The target was a bacterial FlgD/Vpr Ig-like domain-containing protein, possibly a single domain of the full chain. Its site spanned a patch of strands and the neighbouring loops. The starting binder was a three-helix miniprotein of 71 residues. All structures and binding effects here were predicted from modelled interfaces, and none was measured.

Target sequence: MKTATTPVDNLRIQEGASAITQTDFTPNTFRLFDNFPNPFNPTTLIRFQVPGTSHVQLKIYNSLGQEVRTLVNRNQAAGTQSVVWDGRNNAGNSVASGIYYYRLQAGNFVQVKKMMLLR

Starting binder: QEEEEEEESYERNARIAVRSFLARPEDVSPREARRRLRIFRRQLERRAGDPEDEELRAFARAALAILDALQ

Modelled complex:
Amino acid sequence: MKTATTPVDNLRIQEGASAITQTDFTPNTFRLFDNFPNPFNPTTLIRFQVPGTSHVQLKIYNSLGQEVRTLVNRNQAAGTQSVVWDGRNNAGNSVASGIYYYRLQAGNFVQVKKMMLLR
Amino acid sequence: QEEEEEEESYERNARIAVRSFLARPEDVSPREARRRLRIFRRQLERRAGDPEDEELRAFARAALAILDALQ
Repeated sequence: MKTATTPVDNLRIQEGASAITQTDFTPNTFRLFDNFPNPFNPTTLIRFQVPGTSHVQLKIYNSLGQEVRTLVNRNQAAGTQSVVWDGRNNAGNSVASGIYYYRLQAGNFVQVKKMMLLR
Repeated sequence: QEEEEEEESYERNARIAVRSFLARPEDVSPREARRRLRIFRRQLERRAGDPEDEELRAFARAALAILDALQ
């Protein structure tokens, strides 16, 4: 099992008494955000956080675990980064409605989230 | 400087999102296409007022501005 360090999962949950002393948007960790919109048709924004320049892979898989699309496979600068998925596979064909997974990988960091395409 | 680059990032992604939404109409009626646009716009409007997620708010506002400019 890969070690994922996600100390800052949801700053909104921490907004109460203690959130003030947390990160000032300079955490030293990767983060994968929930996509928006969700459900989507056919476009959705996927955001992720990079703590320092790193090689990042962001891939989409279907419910059978088959790779559908590679959205990112390059070095990314530090900060919050984002990319749009248009609901098409690597061949450029529209994919069916259903559950899809997007997986962020950078070195030892791996995180997977689920999204729903509703045509 | 770096902050401005972050703002440009959300603007670039808003252009991509709107372009991708609009560029490939499926085999749907004009009525269905208008319905999907209304839904997409409503989703953006909800996030444009998000009190907590500054970046998503900025993205949504930029996307709405692009949609309005295309009218």

At the outset, the binder's first helix lay against target Leu45, Ser82 and Val84, and its second against Phe36 and Pro37. The third also covered Phe36 and Leu45, while charged binder residues paired with target Arg47 and Arg119. Each round edited the template, meaning the best design so far.

In the first round, F40T, E52Q and L56V together were a large predicted loss for binding. Binder Leu56, in helix 3, had rested on target Phe36, whereas Phe40 only grazed target Thr43 and Glu52 had no steady partner. The variant could not be placed reliably. The shorter valine may have fallen short of the ring, though losing Phe40 could also have loosened the fold.

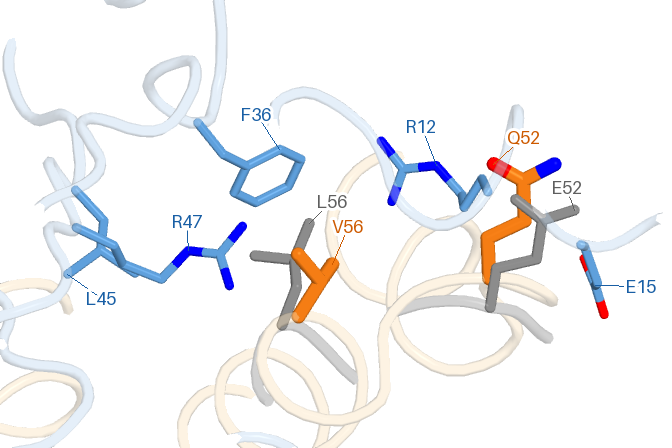
L56V and E52Q laid onto the earlier pose near target Phe36, Leu45 and Arg47, with old side chains gray, new ones orange and target residues blue. These views use one predicted model apiece and draw its polar contacts as dashes; the text counts only contacts that most of the models share.

Predicted binding strength for the N13L and P25L variant seemed far lower than for the template. Binder Asn13, in helix 1, had touched target Leu45 and hydrogen-bonded to Ser82, while Pro25 sat in a loop off the interface. No clear binding mode remained. Leucine cannot form that side-chain bond, and replacing a proline can relax a loop, so either edit could have been responsible.

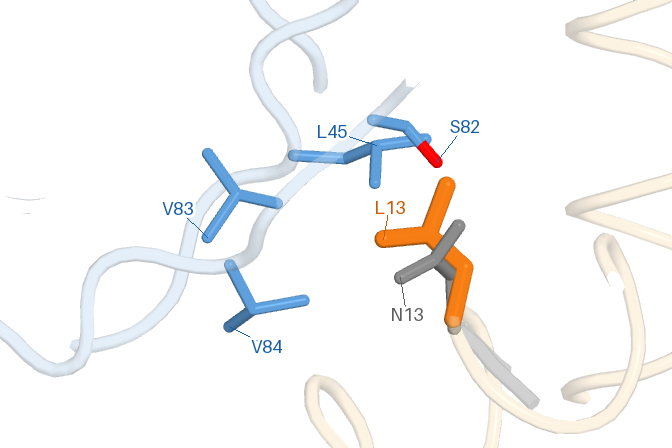
N13L laid onto the earlier pose near target Leu45, Ser82 and Val84.

I16V, R36M and L56I appeared strongly detrimental to modelled binding. Binder Ile16 had leaned on target Val84, Leu56 had met Phe36, and Arg36 had skimmed Asn41 and Arg119. The variant's position was uncertain. Both rounds that put a beta-branched residue at 56 fared badly, hinting that leucine's shape mattered, but neither isolated it.

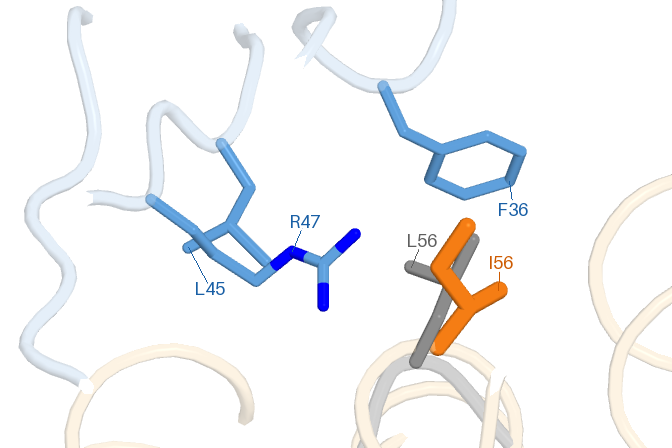
L56I laid onto the earlier pose near target Phe36, Leu45 and Arg47.

The N13L and L44Y variant came next and was predicted to be a stronger binder than the template, which it replaced. Binder Leu13 gave up the hydrogen bond and nestled against target Ser82 and Val84. In helix 2, Leu44 had hardly reached target Phe36, but Tyr44 covered both it and Pro37, surfaces well suited to an aromatic ring.

The binder also shifted. Its Tyr10 gained a hydrogen bond to target Ser82, its Ala17 backbone to Thr43, and its Gln43 to the Pro39 backbone, while Ile16 eased off Val84. Since N13L had also appeared in the second round, either P25L had done the damage there or Leu13 needed Tyr44.

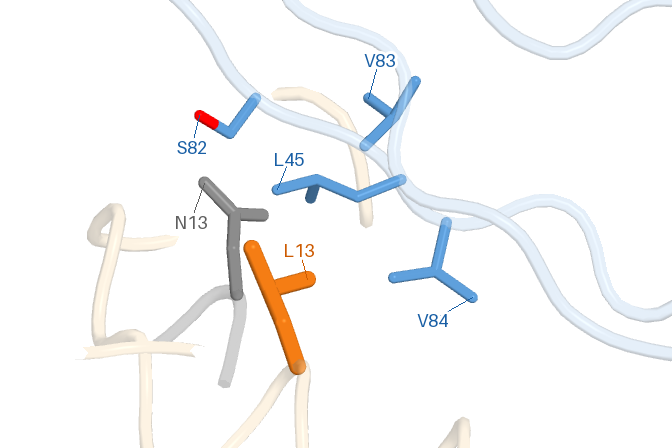
N13L beside target Leu45, Ser82, Val83 and Val84.

Introduced into the new template, E5Q and R36A produced a large predicted loss in binding. Binder Glu5 had no lasting contact, and Arg36 only brushed target Asn41 and Arg119, so the contacts did not explain why the variant lacked a dependable pose.

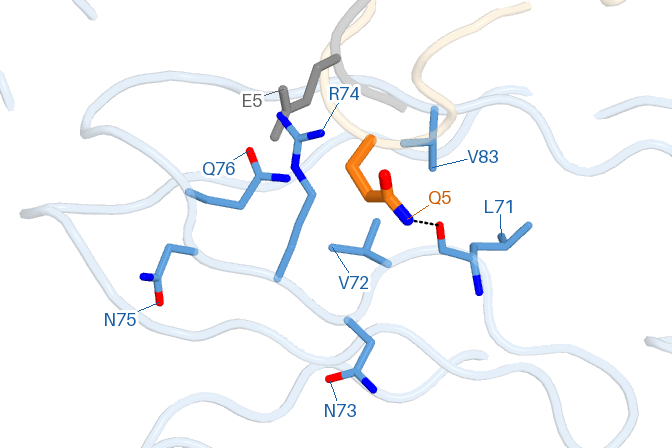
E5Q near target Asn73, Arg74 and Asn75.

The sixth round tested S20E alone, and predicted affinity worsened sharply. Binder Ser20, in helix 1, had sat at the edge of target Pro42, Thr43 and Asp86. The variant found no convincing placement, perhaps because glutamate was too long for the space and brought a negative charge close to Asp86.

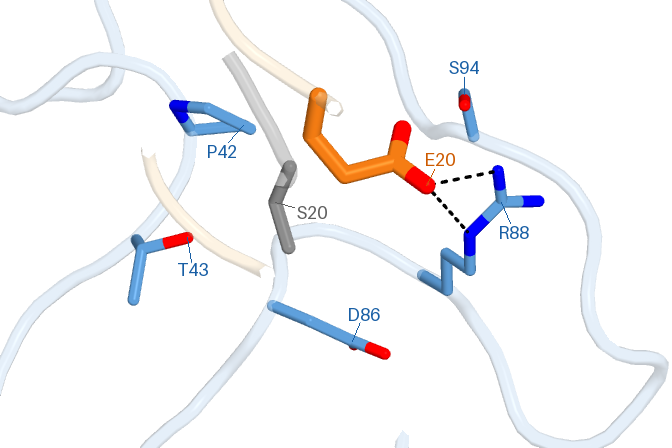
S20E near target Pro42, Thr43 and Asp86.

E4Q was essentially binding-neutral in the prediction and was not kept. The pose moved, but neither glutamate nor glutamine at this early position in helix 1 held on to the target.

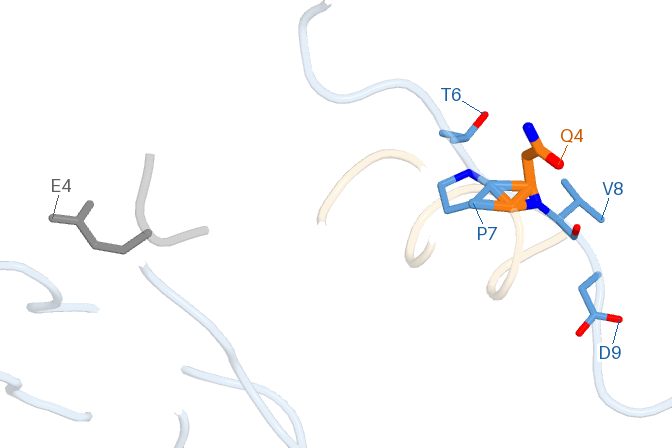
E4Q near target Thr6 to Asp9, with the old binder laid onto the new pose.

Computed binding strength for the Y44E variant seemed far below the template's. Binder Tyr44 had covered target Phe36 and Pro37, and with glutamate there the complex was no longer well defined. This single edit suggested that the patch needed nonpolar cover and tolerated a carboxylate poorly.

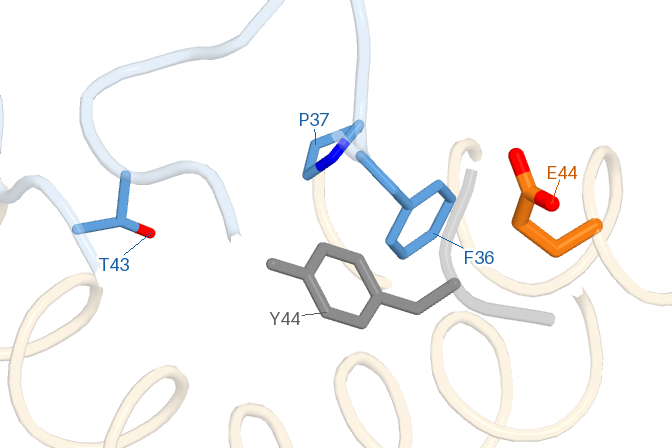
Y44E laid onto the earlier pose near target Phe36 and Pro37.

Y10R and F40M appeared highly detrimental to predicted binding. Binder Tyr10 had lain against target Ser82 and hydrogen-bonded to it, while Phe40 just reached Asn41. No trustworthy pose emerged. Arginine might have been repelled by nearby target Arg47, although the loss of Phe40 remained another explanation.

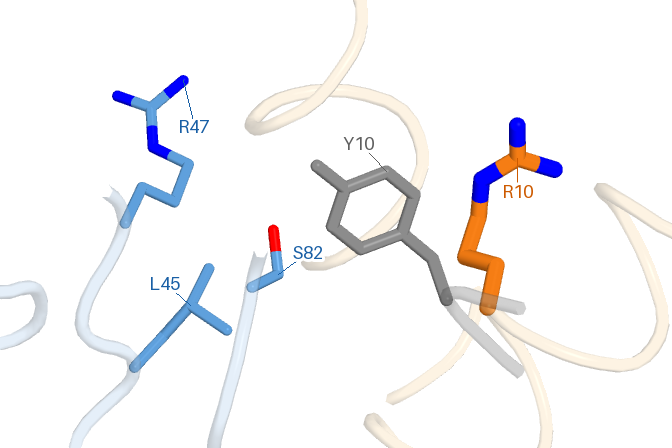
Y10R laid onto the earlier pose near target Arg47 and Ser82.

The variant carrying A17Y, S20M, R24E and E26D was, by prediction, a much weaker binder than the template. Binder Ala17 had sat against target Thr43 with Ser20 close by, Glu26 had formed a salt bridge with Arg119, and Arg24 was free. The variant had no settled placement. Bulk at 17 and 20 may have crowded the target loop, and the shorter aspartate may have missed Arg119.

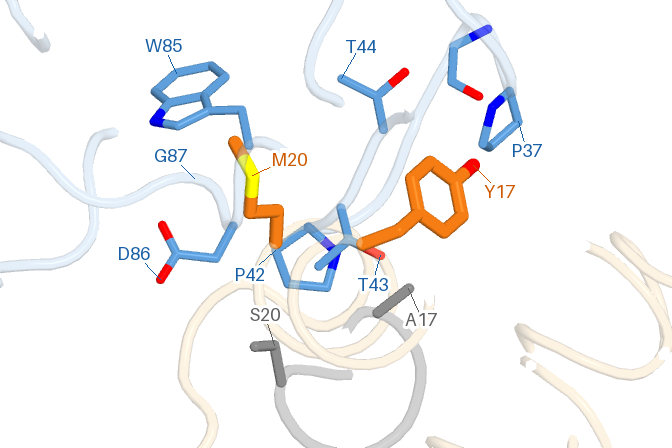
A17Y and S20M laid onto the earlier pose near target Pro42, Thr43 and Asp86.

Introduced into the template, E5L produced no real change in predicted binding and was set aside. Neither side chain engaged the target. This tolerance at binder position 5 pointed tentatively to R36A as the problem in the fifth round.

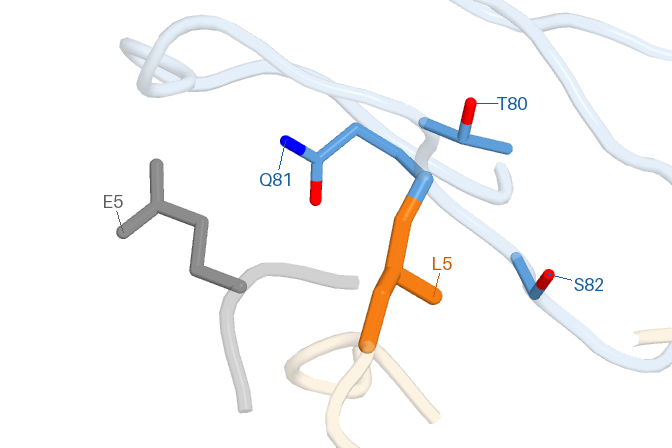
E5L near target Thr80, Gln81 and Ser82, with the old binder laid onto the new pose.

With Y10Q, E55V and L70A, predicted affinity improved, and all three edits entered the template. Binder Gln10 kept the hydrogen bond to target Ser82 without tyrosine's packing. In helix 3, Val55 traded glutamate's salt bridge with target Arg47 for packing against that residue, whose long aliphatic stem can suit a nonpolar neighbour. Position 70 stayed off the interface. The gain could not be assigned to any one edit.

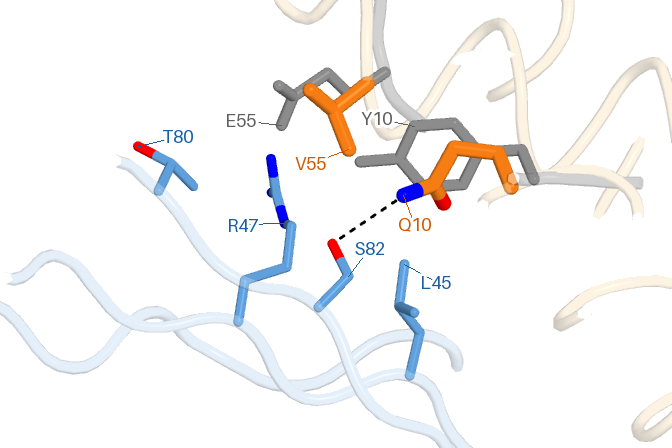
Y10Q and E55V beside target Arg47 and Ser82.

A17K, Q43D, Y44F and R47L were together a heavy predicted loss for binding. Binder Ala17 had touched target Thr43. Along helix 2, Gln43 had met target Pro37 and bonded to the Pro39 backbone, while Tyr44 and the binder's own Arg47 flanked target Phe36. The variant could not be positioned with confidence. Among several possible causes, aspartate lacked glutamine's reach and its hydrogen-bond donor.

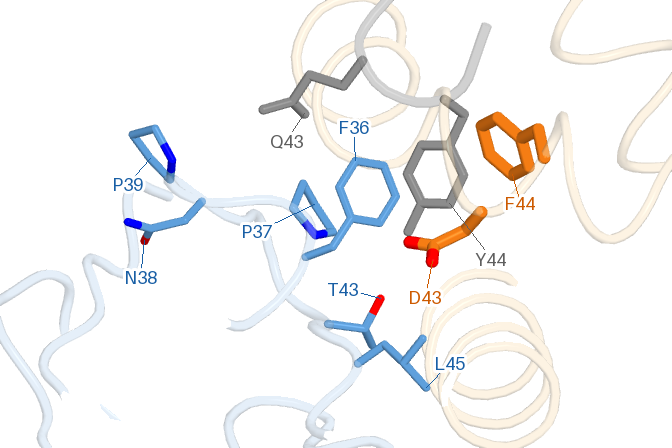
Q43D and Y44F laid onto the earlier pose near target Phe36, Pro37 and Pro39.

Predicted binding strength for the E6M, S20T, F59H and I66L variant seemed higher than for the template, so it was carried forward. Binder Thr20 settled against target Pro42 and Thr43, which serine had only grazed, while Ala17 lost its packing on Thr43. In helix 3, His59 retained phenylalanine's contacts with target Phe36 and Leu45 but not Val84. Positions 6 and 66 made no steady contact. Threonine's extra methyl plausibly filled a small gap, though it was never tested alone.

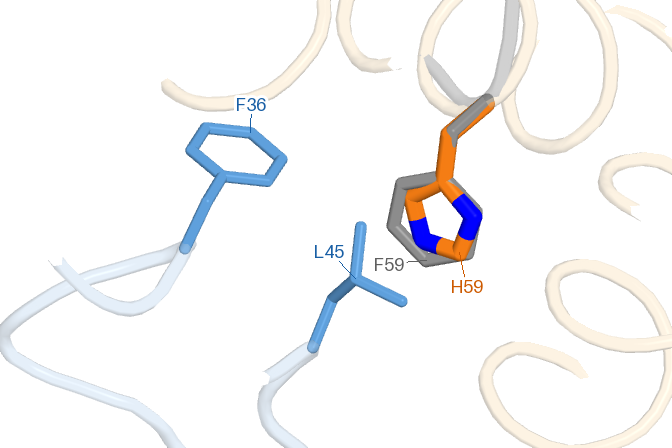
F59H beside target Phe36 and Leu45, with the old binder laid onto the new pose.

D27G appeared beneficial to modelled binding and joined the template. This binder loop position had no steady contact before or after, so any explanation was indirect. Glycine may have eased the turn between the first two helices.

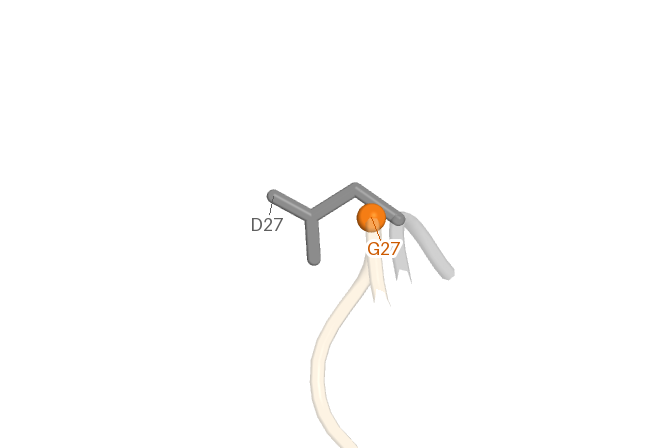
D27G, with no target residue close enough to be drawn.

The R47P variant was predicted to bind far more weakly than the template. Binder Arg47 had lain against target Phe36, and the variant lacked a credible pose. Proline removed that long side chain and probably disrupted helix 2 near Gln43 and Tyr44 as well.

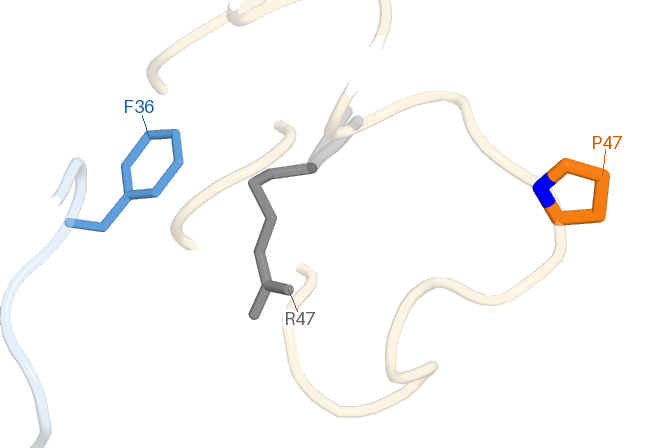
R47P laid onto the earlier pose near target Phe36.

Introduced together, Q10K, Y44N and H59Q produced a steep drop in predicted binding. Binder Gln10 had bonded to target Ser82, Tyr44 had covered Phe36 and Pro37, and His59 had touched Phe36 and Leu45. The resulting placement was unreliable. Removing both rings from around Phe36 was a likely cause, and position 10 had again received a positive charge.

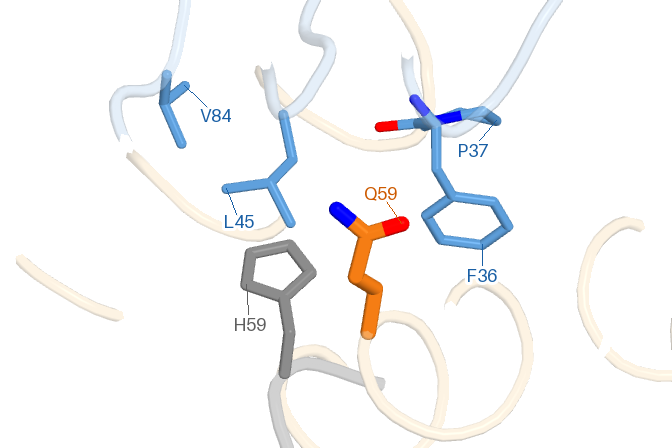
H59Q laid onto the earlier pose near target Phe36 and Leu45.

The eighteenth round combined L13F, I16V, R36M and Y44F, and predicted affinity worsened greatly. Binder Leu13 had fitted against target Ser82, Val83 and Val84, and Tyr44 against Phe36 and Pro37. Ile16 and Arg36 had been marginal contacts. No firm pose was found. Phenylalanine may have been too bulky at 13, but each of the other edits had also featured in an earlier loss.

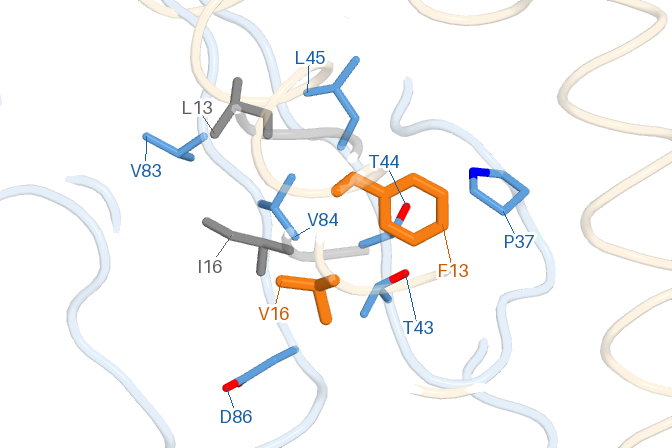
L13F and I16V laid onto the earlier pose near target Leu45, Val83 and Val84.

The best design was the template left by the fifteenth round, carrying E6M, Y10Q, N13L, S20T, D27G, L44Y, E55V, F59H, I66L and L70A. It was predicted to bind far better than the start, with a confidently modelled interface.

Final binder: QEEEEMEESQERLARIAVRTFLARPEGVSPREARRRLRIFRRQYERRAGDPEDEVLRAHARAALALLDAAQ

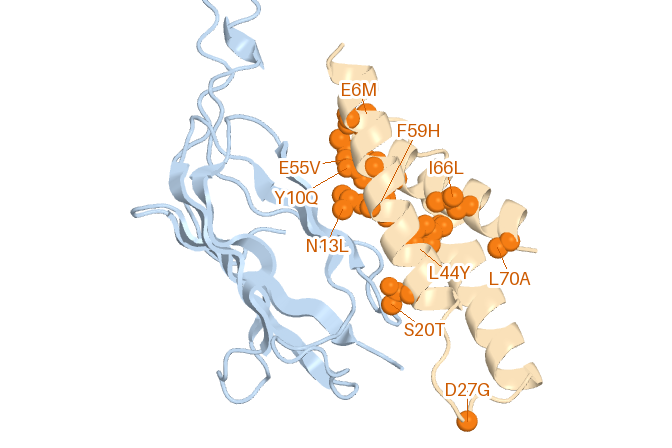
The whole final complex, with the target pale blue, the binder pale orange and side chains that differ from the start as orange spheres.

The predictions favored surrounding target Phe36 and its neighbours Pro37 and Leu45 with binder Tyr44, Arg47, Leu56 and a ring at 59. On the strands, they favored a leucine at binder position 13 against target Ser82 to Val84, and a neutral hydrogen-bonding residue at 10 for Ser82. Along the target loop, binder Gln43 bonded to the Pro39 backbone, a compact Thr20 met Thr43, and Phe21 lay on Pro42. Target Arg47 took a salt bridge from binder Asp53 and nonpolar contact from Val55, and glycine was preferred to aspartate at binder position 27.

The clearest things to avoid in the binder were glutamate at 20 or 44 and proline at 47. Positive charge at 10, bulk at 13 or 17, beta-branching at 56 and replacement of Arg36 or Phe40 were also disfavored, though only ever in combination with other edits.